# Design review: a minibinder for bacterial dihydrofolate reductase

The target is bacterial dihydrofolate reductase.

Target sequence: MRTGIRKVVLGLGISLDGYIARPDGAVDFLSMPKKHSGPLGENYSMGPLFATVDEAIMGRKTYEMGLKMGGGSLPRSNMAMYVFSRSQAPGERGGVTFVNGSPKSFVQKLQTRPGKNIWLMGGGELVREFLKEDLLDEFYIGVVPVLIGEGIPLFPSGFPQREFALLENKTYSKGMIALRYQRMRGNGRRKAK

Starting binder sequence: GPLYKVRMEFDGKSVDKEFEDAAQLFDYIMLLPIFFGDDPETGPKFILDISPEQYAALEKLMKRWASPDLLEKLYKQISV

A model of the two together, with the target as the first chain:
Amino acid sequence: MRTGIRKVVLGLGISLDGYIARPDGAVDFLSMPKKHSGPLGENYSMGPLFATVDEAIMGRKTYEMGLKMGGGSLPRSNMAMYVFSRSQAPGERGGVTFVNGSPKSFVQKLQTRPGKNIWLMGGGELVREFLKEDLLDEFYIGVVPVLIGEGIPLFPSGFPQREFALLENKTYSKGMIALRYQRMRGNGRRKAK
Amino acid sequence: GPLYKVRMEFDGKSVDKEFEDAAQLFDYIMLLPIFFGDDPETGPKFILDISPEQYAALEKLMKRWASPDLLEKLYKQISV
Repeated sequence: MRTGIRKVVLGLGISLDGYIARPDGAVDFLSMPKKHSGPLGENYSMGPLFATVDEAIMGRKTYEMGLKMGGGSLPRSNMAMYVFSRSQAPGERGGVTFVNGSPKSFVQKLQTRPGKNIWLMGGGELVREFLKEDLLDEFYIGVVPVLIGEGIPLFPSGFPQREFALLENKTYSKGMIALRYQRMRGNGRRKAK
Repeated sequence: GPLYKVRMEFDGKSVDKEFEDAAQLFDYIMLLPIFFGDDPETGPKFILDISPEQYAALEKLMKRWASPDLLEKLYKQISV
């Protein structure tokens, strides 16, 4: 469907109590060993998400975390990557494209060209902006069966109520659950396949 | 079960990682090149210390979720 509207998909893992990271930015809890015999089945993987996206959007803090993972080296991806930052001049640098201004205008620009879906990688502040402008089309969220008690929320307050239809609720081994939801919009919006 | 062990080499640095299953290792191998490139010469390299059964499990995921072009690049970035 290269001529249809490309979807913006929020794809990430969260703790059961709704956090995407610890207060210091650590995400160790997403890969912690789990002695959970839960429903039999395949192990959780982000493969379904990886197969459907060909561009990524992230906030500055998420980009900085990615740089730390590579020891400060400049990324060079097989997927176009965009970093929203008010403190950086726009343009291509370090394997990504820095953007500023309206997320709505930028997403609309990406949606004028053919491609797979657009991956919103986080963090919570950028997710809030996308929800305020009603730019999220789908969630692909992996829920880790861990309460971490505090952290950076996936959904910080400050956006209108947004309704979603359930696309898939899939259980995985070790107590992981994948939740997929599709945005339900009112009359006058085209529904994507 | 036995852990899936990997050494990741990138930009002159080396990091050892252990994962509980093939899916975690697969996500790691897919995610890091997203940030740091999939060029066999300059991107991350993944040196696997896993059994033939563990490798088969990993390869099943790679074949299931990676496009043919991406799969070819992944084979160049991993080694046993």

All structures and outcomes here come from computation, not from experiment.

## Helix 2 and the pocket facing helix 1

Trial 1 makes two swaps in the starting binder, which is the first reference: Ser14 to Thr and Trp65 to Tyr. Their predicted effect on binding is neutral, and neither is kept. Position 14, on strand 2, has no lasting contact with the target in either form. On helix 2, Tyr65 rests against target Gly47 and Pro48 as Trp did, suggesting that either ring can cover this patch.

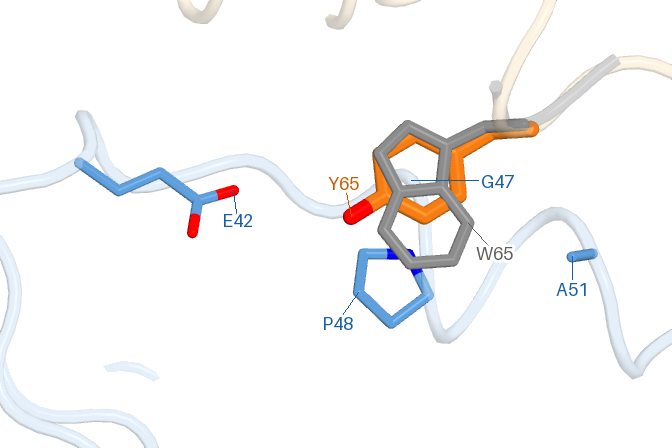
Trp65 to Tyr, with the old side chain in gray, the new one in orange, and target Glu42, Gly47, Pro48 and Ala51 in blue. Each close-up shows one of several predicted models, with close polar atoms joined by dashes; the text follows the consensus of the predictions, so the two can differ.

Trial 2, Phe35 to Tyr on helix 1, leaves predicted affinity about where it is, so the reference stands. Phe35 sits in a pocket formed by target Met58, Gly66 and Met81. Tyr keeps these contacts, reaches target Met121 and adds backbone hydrogen bonds with target Arg76 and Ser77. The cost of burying a hydroxyl among methionines may offset those gains.

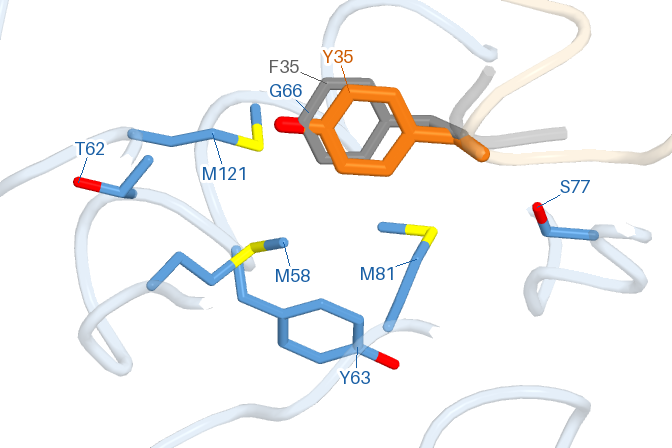
Phe35 to Tyr, with target Met58, Gly66, Ser77, Met81 and Met121.

Trial 3 pairs Phe35 to Trp with Gln77 to Met. This produces much tighter predicted binding, and the variant becomes the reference. Trp35 retains the pocket contacts and extends to target Tyr63, Met69, Pro75 and Met121, while its backbone hydrogen-bonds with target Arg76 and Ser77. Binder position 77, on helix 3, has no steady contact before or after. Flexible methionines suit a broad aromatic ring, but the swaps arrive together, so the gain cannot be assigned to Trp alone.

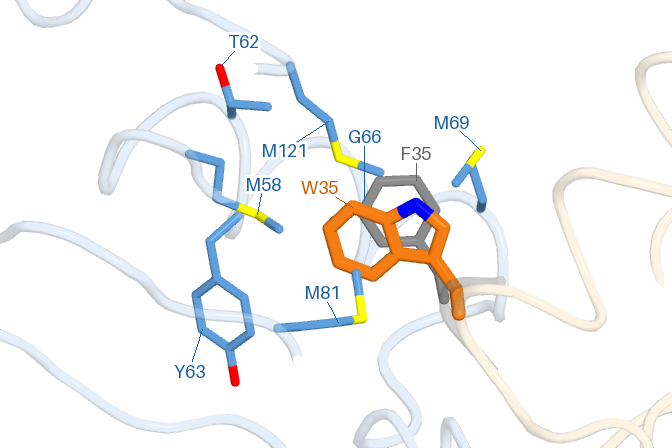
Phe35 to Trp, with target Met58, Tyr63, Gly66, Met69, Met81 and Met121.

## The binder's loops and the start of helix 1

In trial 4, modelled binding under Asp21 to Leu is impaired, and Asp stays. In the loop before helix 1, Asp21 lies against target Asn43 and forms a salt bridge with target Lys174. Leu touches both but cannot pair with the lysine's charge, which probably explains the loss. Nearby, binder Asp27 loses its hydrogen bond to target Ser45, and binder Phe26 comes into contact with that serine.

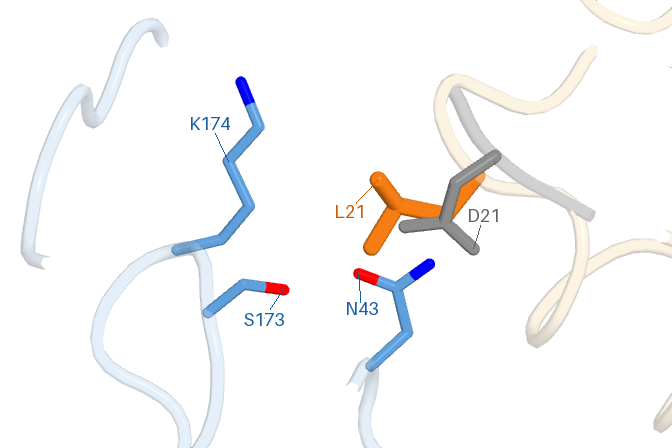
Asp21 to Leu, with target Asn43, Ser173 and Lys174.

Trial 5 combines Phe10 to Ser with Asp38 to His. Per the model, binding moves far below the reference, and both are discarded. In the reference, Phe10 on strand 1 leans on target Ser73 and Arg76, and the loop residue Asp38 hydrogen-bonds to target Asn78. The variant cannot be placed reliably on the target. Removing the ring, altering the polar contact or both could be responsible.

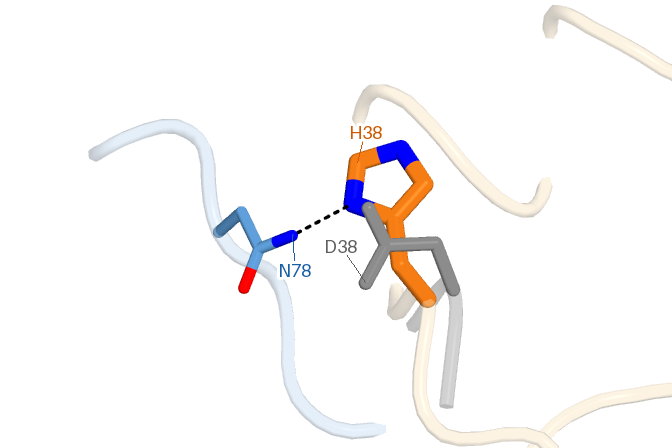
Asp38 to His, with target Asn78.

Trial 6, Ala23 to Gly with Trp35 to Phe, is predicted to bind about as well as the reference, which is retained. Ala23, early in helix 1, fits against target Asn43 and Ser45, whereas Gly only grazes them. Phe35 gives up target Tyr63, Met69 and Met121 but keeps the rest of the pocket and the backbone hydrogen bonds. Binder Gln24 and Asp27 also lose hydrogen bonds, to target Ser31 and Ser45 respectively. The contacts do not explain why these losses cost so little.

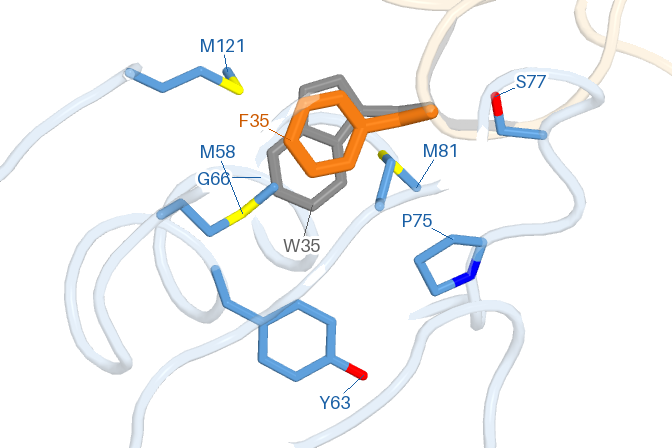
Trp35 to Phe, with target Met58, Tyr63, Gly66, Pro75, Met81 and Met121.

Trial 7 changes Ala23 to Ile. The predicted effect is strongly detrimental, and Ala remains. No dependable bound arrangement emerges for the variant. Since the Ala methyl already meets target Asn43 and Ser45, a bulky, β-branched side chain probably has too little room. That would also fit the tolerance of Gly in trial 6.

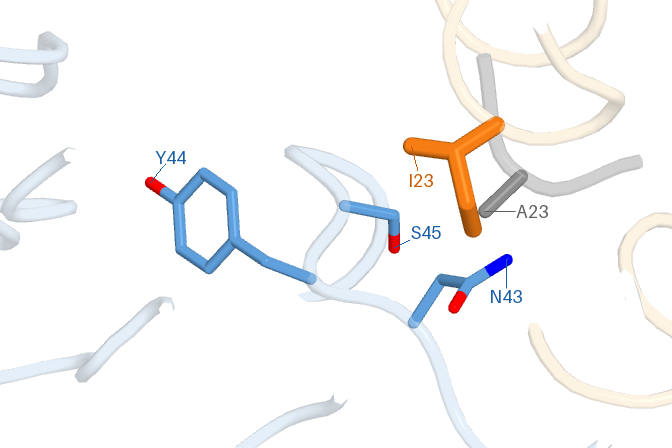
Ala23 to Ile, with target Asn43, Tyr44 and Ser45.

## The end of helix 1 and strand 2

Trial 8, Pro33 to Val, improves predicted affinity and is carried into the reference. Pro33 only brushes target Ser77, and Val has no steady contact at all. Elsewhere, binder Trp35 gains target Leu67 and binder Phe36 gains target Ser73, while binder Asp11 loses its hold on that serine and binder Lys13 stops packing against target Gly71. Direct contacts do not account for the gain. Replacing proline restores a backbone NH and lifts a conformational restraint, which may let the end of helix 1 settle better.

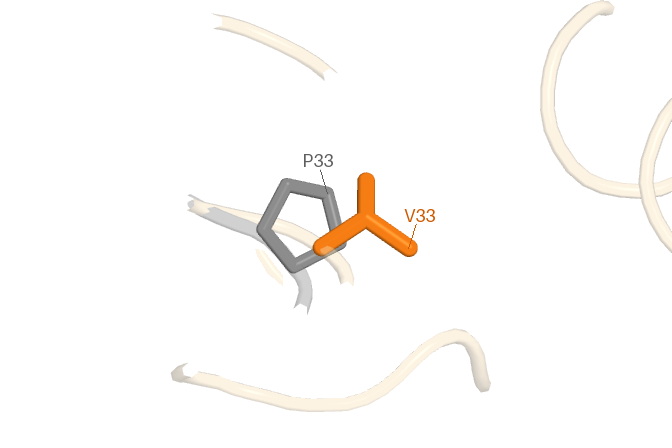
Pro33 to Val, with no target residue near enough to be drawn.

Trial 9 swaps Lys13 to Arg on strand 2. The result is essentially unaltered binding in the model, so Lys stays. Lys13 skims the target loop from Gly71 to Ser73, and Arg makes a hydrogen bond to the Gly71 backbone. Such a bond probably competes with water and brings little net benefit.

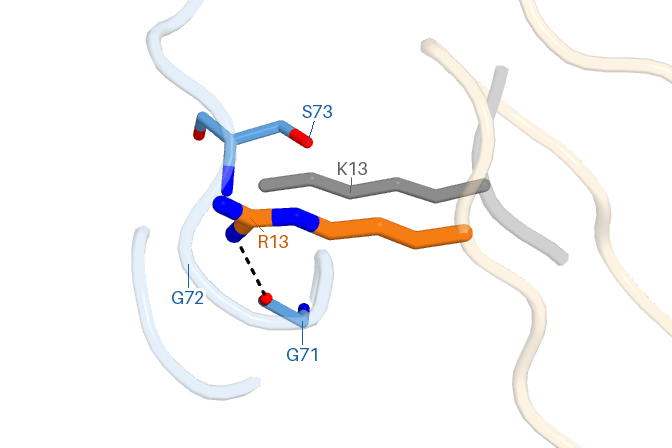
Lys13 to Arg, with target Gly71, Gly72 and Ser73.

In trial 10, predicted binding under Trp35 to Ile is impaired, and the swap is dropped. Trp35 in this reference contacts target Met58, Tyr63, Gly66, Leu67, Pro75 and Met81. Of these, Ile keeps only Pro75, and it also loses the backbone hydrogen bond with target Ser77. Hydrophobicity alone seems insufficient, as the shorter, branched side chain does not reach as far into the pocket as a ring does.

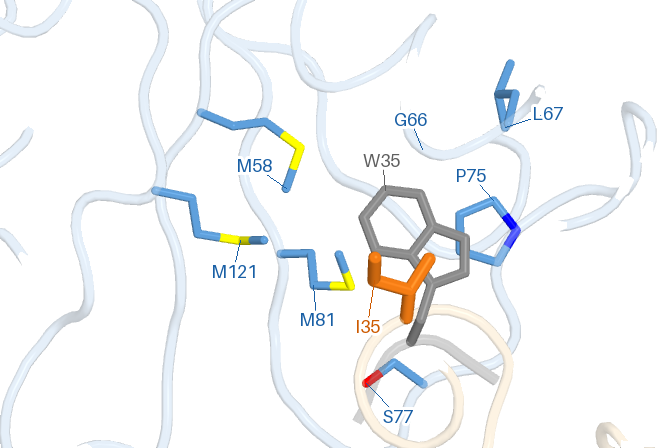
Trp35 to Ile, with target Met58, Gly66, Leu67, Pro75 and Met81.

Trial 11, Val15 to Phe on strand 2, moves computed binding upward and gives a new reference. Val15 scarcely reaches target Gly71, while Phe lies across both Gly70 and Gly71. Glycines leave their backbone accessible, so a flat ring is a plausible match. Binder Asp11 also regains its hydrogen bond to target Ser73, and binder Lys13 bonds to the target Gly71 backbone, suggesting that this whole edge sits more snugly.

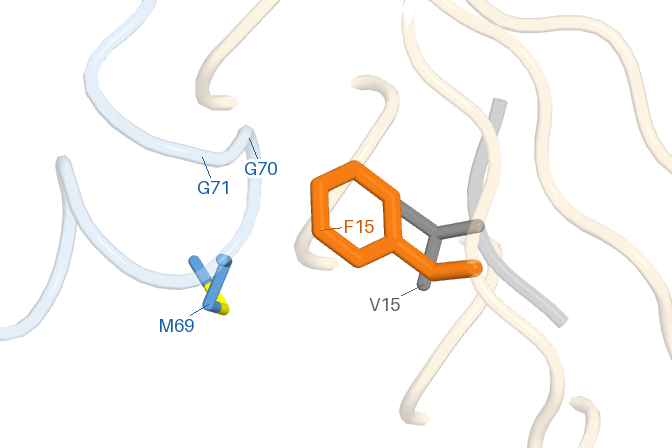
Val15 to Phe, with target Met69, Gly70 and Gly71.

Trial 12, Ile34 to Tyr on helix 1, is predicted to make a poorer binder than the reference, so Ile is retained. Ile34 nestles among target Phe50, Met79 and Trp119. Tyr adds a hydrogen bond to the Phe50 backbone but loses Trp119. Binder Trp35 and Phe36 also lose target Met121 and Met69, respectively. The longer, polar-tipped side chain appears to fit this hydrophobic patch less well and to disturb its neighbors.

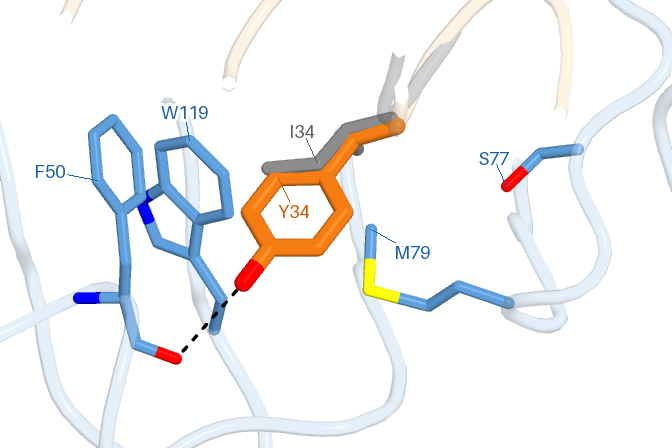
Ile34 to Tyr, with target Phe50, Ser77, Met79 and Trp119.

## The interface rim and the face of helix 1

Trial 13 joins Gly37 to Tyr with Arg64 to Phe. The predicted effect is severely detrimental, and neither is kept. Gly37, in the loop after helix 1, lightly touches target Arg76 and Ser77. Arg64, on helix 2, forms a salt bridge with target Glu42, though it also lies near the like charge of target Lys170. The variant's position on the target is uncertain. Crowding at the glycine and loss of the salt bridge are both plausible causes, and this trial cannot separate them.

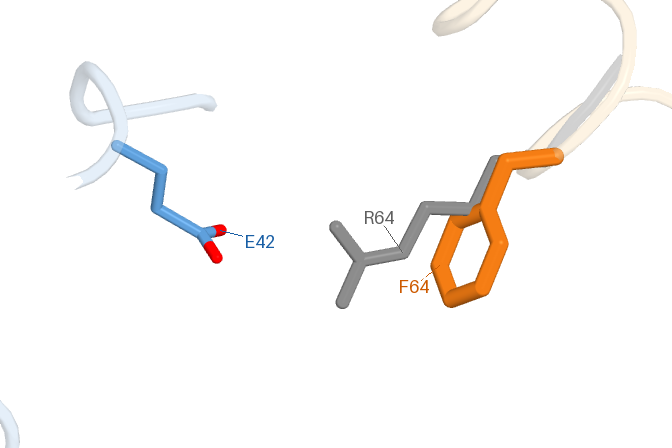
Arg64 to Phe beside target Glu42, with the variant overlaid on the reference pose.

Trial 14, Asp11 to Pro, leaves modelled affinity much as it is, and the reference holds. Asp11, in the loop between strands 1 and 2, hydrogen-bonds to target Ser73 and forms a salt bridge with target Arg76. Pro makes no steady contact, and binder Phe10 trades target Arg76 for Gly70. The polar contacts may be worth little here, or a stiffer turn may compensate for them.

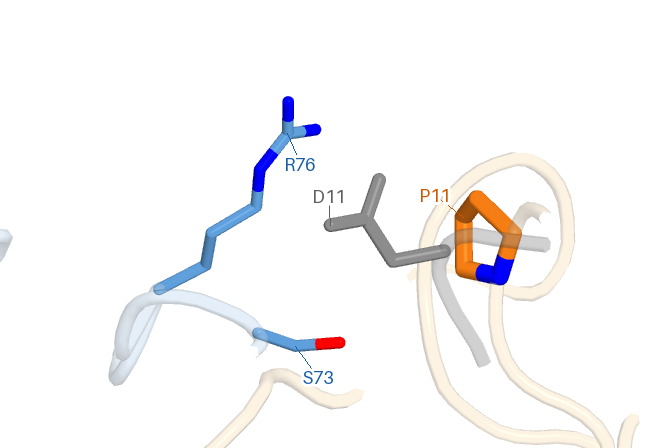
Asp11 to Pro, with target Ser73 and Arg76.

Trial 15 swaps Asp27 to Met on helix 1. It produces much weaker predicted binding and is rejected. Asp27 hydrogen-bonds to target Ser45 and the Met46 backbone, and rests against both residues and target Phe50. Met still touches the target from Tyr44 to Met46 but makes neither bond, and binder Trp35 and Phe36 lose target Met121 and Met69, respectively. The carboxylate probably fixes the helix against this stretch in a way that nonpolar contact cannot.

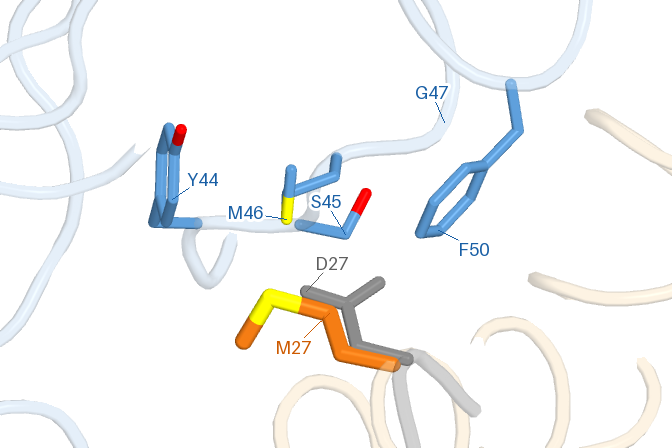
Asp27 to Met, with target Tyr44, Ser45, Met46, Gly47 and Phe50.

In trial 16, predicted binding under Trp35 to Phe alone is preserved, and Trp stays in the reference. Phe keeps target Met58, Tyr63, Gly66, Pro75 and Met81, gains Leu67, and loses Met69 and Met121. The backbone hydrogen bonds at position 35 disappear, although binder Phe36 picks one up with target Arg76. A smaller ring seems sufficient in this setting, which is further reason not to credit Trp alone for trial 3.

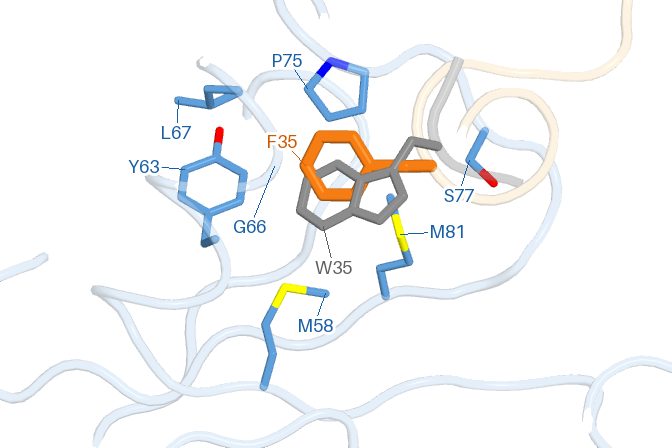
Trp35 to Phe, with target Met58, Tyr63, Gly66, Leu67, Pro75 and Met81.

Trial 17 changes Leu32 to Tyr on helix 1. Per the model, binding moves neither clearly up nor down, and Leu is retained. Both side chains lie against target Met69, and Tyr adds a hydrogen bond to its backbone. However, binder Trp35 and Phe36 lose contact with that methionine, and Trp35 also loses target Met121, so the changes may cancel.

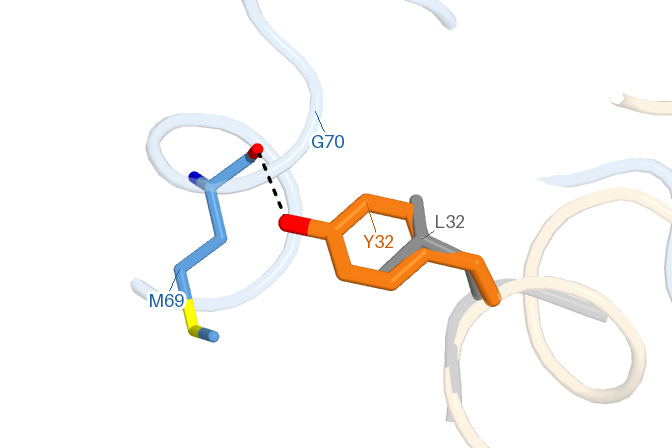
Leu32 to Tyr, with target Met69 and Gly70.

Trial 18, Asp27 to Leu with Ile34 to Val, is predicted to give a far poorer binder, and the reference is unchanged. The model finds no trustworthy placement for the variant. Leu cannot make Asp27's hydrogen bonds to target Ser45 and Met46, and Val offers less surface than Ile to target Phe50, Met79 and Trp119. Trial 15 makes the loss of Asp a reasonable suspect, but the share due to Val is unknown.

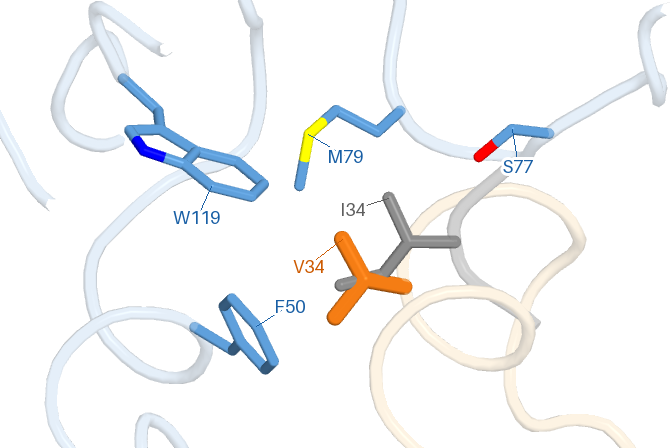
Ile34 to Val, with target Phe50, Ser77, Met79 and Trp119.

## The interface as a whole

The best design overall is the reference set in trial 11. It carries Val15 to Phe, Pro33 to Val, Phe35 to Trp and Gln77 to Met. It is predicted to bind far better than the starting binder, and its interface is modelled with confidence.

Final binder sequence: GPLYKVRMEFDGKSFDKEFEDAAQLFDYIMLLVIWFGDDPETGPKFILDISPEQYAALEKLMKRWASPDLLEKLYKMISV

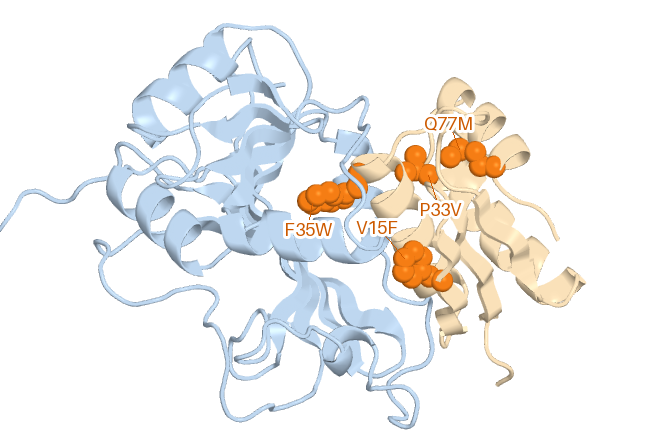
The final complex, with the target in pale blue, the binder in pale orange and the side chains that differ from the start as orange spheres.

The predictions favor an interface built around binder helix 1. Position 35 calls for an aromatic ring in the pocket lined by target Met58, Gly66 and Met81. Phe does about as well as Trp in the final design and Tyr matches Phe in the starting one, while Ile falls short. At position 34, Ile suits target Phe50, Met79 and Trp119 better than Tyr does. Position 33 does better with Val than with Pro, apparently for indirect reasons. On strand 2, Phe15 is favored over Val against target Gly70 and Gly71.

Around the start of helix 1, the predictions favor polar partners and a close fit: Asp27 for target Ser45 and the Met46 backbone, Asp21 for target Lys174, and a small residue at position 23. They argue against hydrophobic replacements for either aspartate and against bulk at 23. Binder Phe10, Gly37, Asp38 and Arg64 are prudent to keep, although the evidence comes only from paired swaps.

The swaps tried at binder positions 11, 13, 14, 32 and 65 make little predicted difference, and new hydrogen bonds from positions 13, 32 and 34 bring no gain. Overall, the predictions favor filling the target's hydrophobic pockets, covering its glycine loop and keeping Asp21 and Asp27, without giving up packing for an extra hydrogen bond.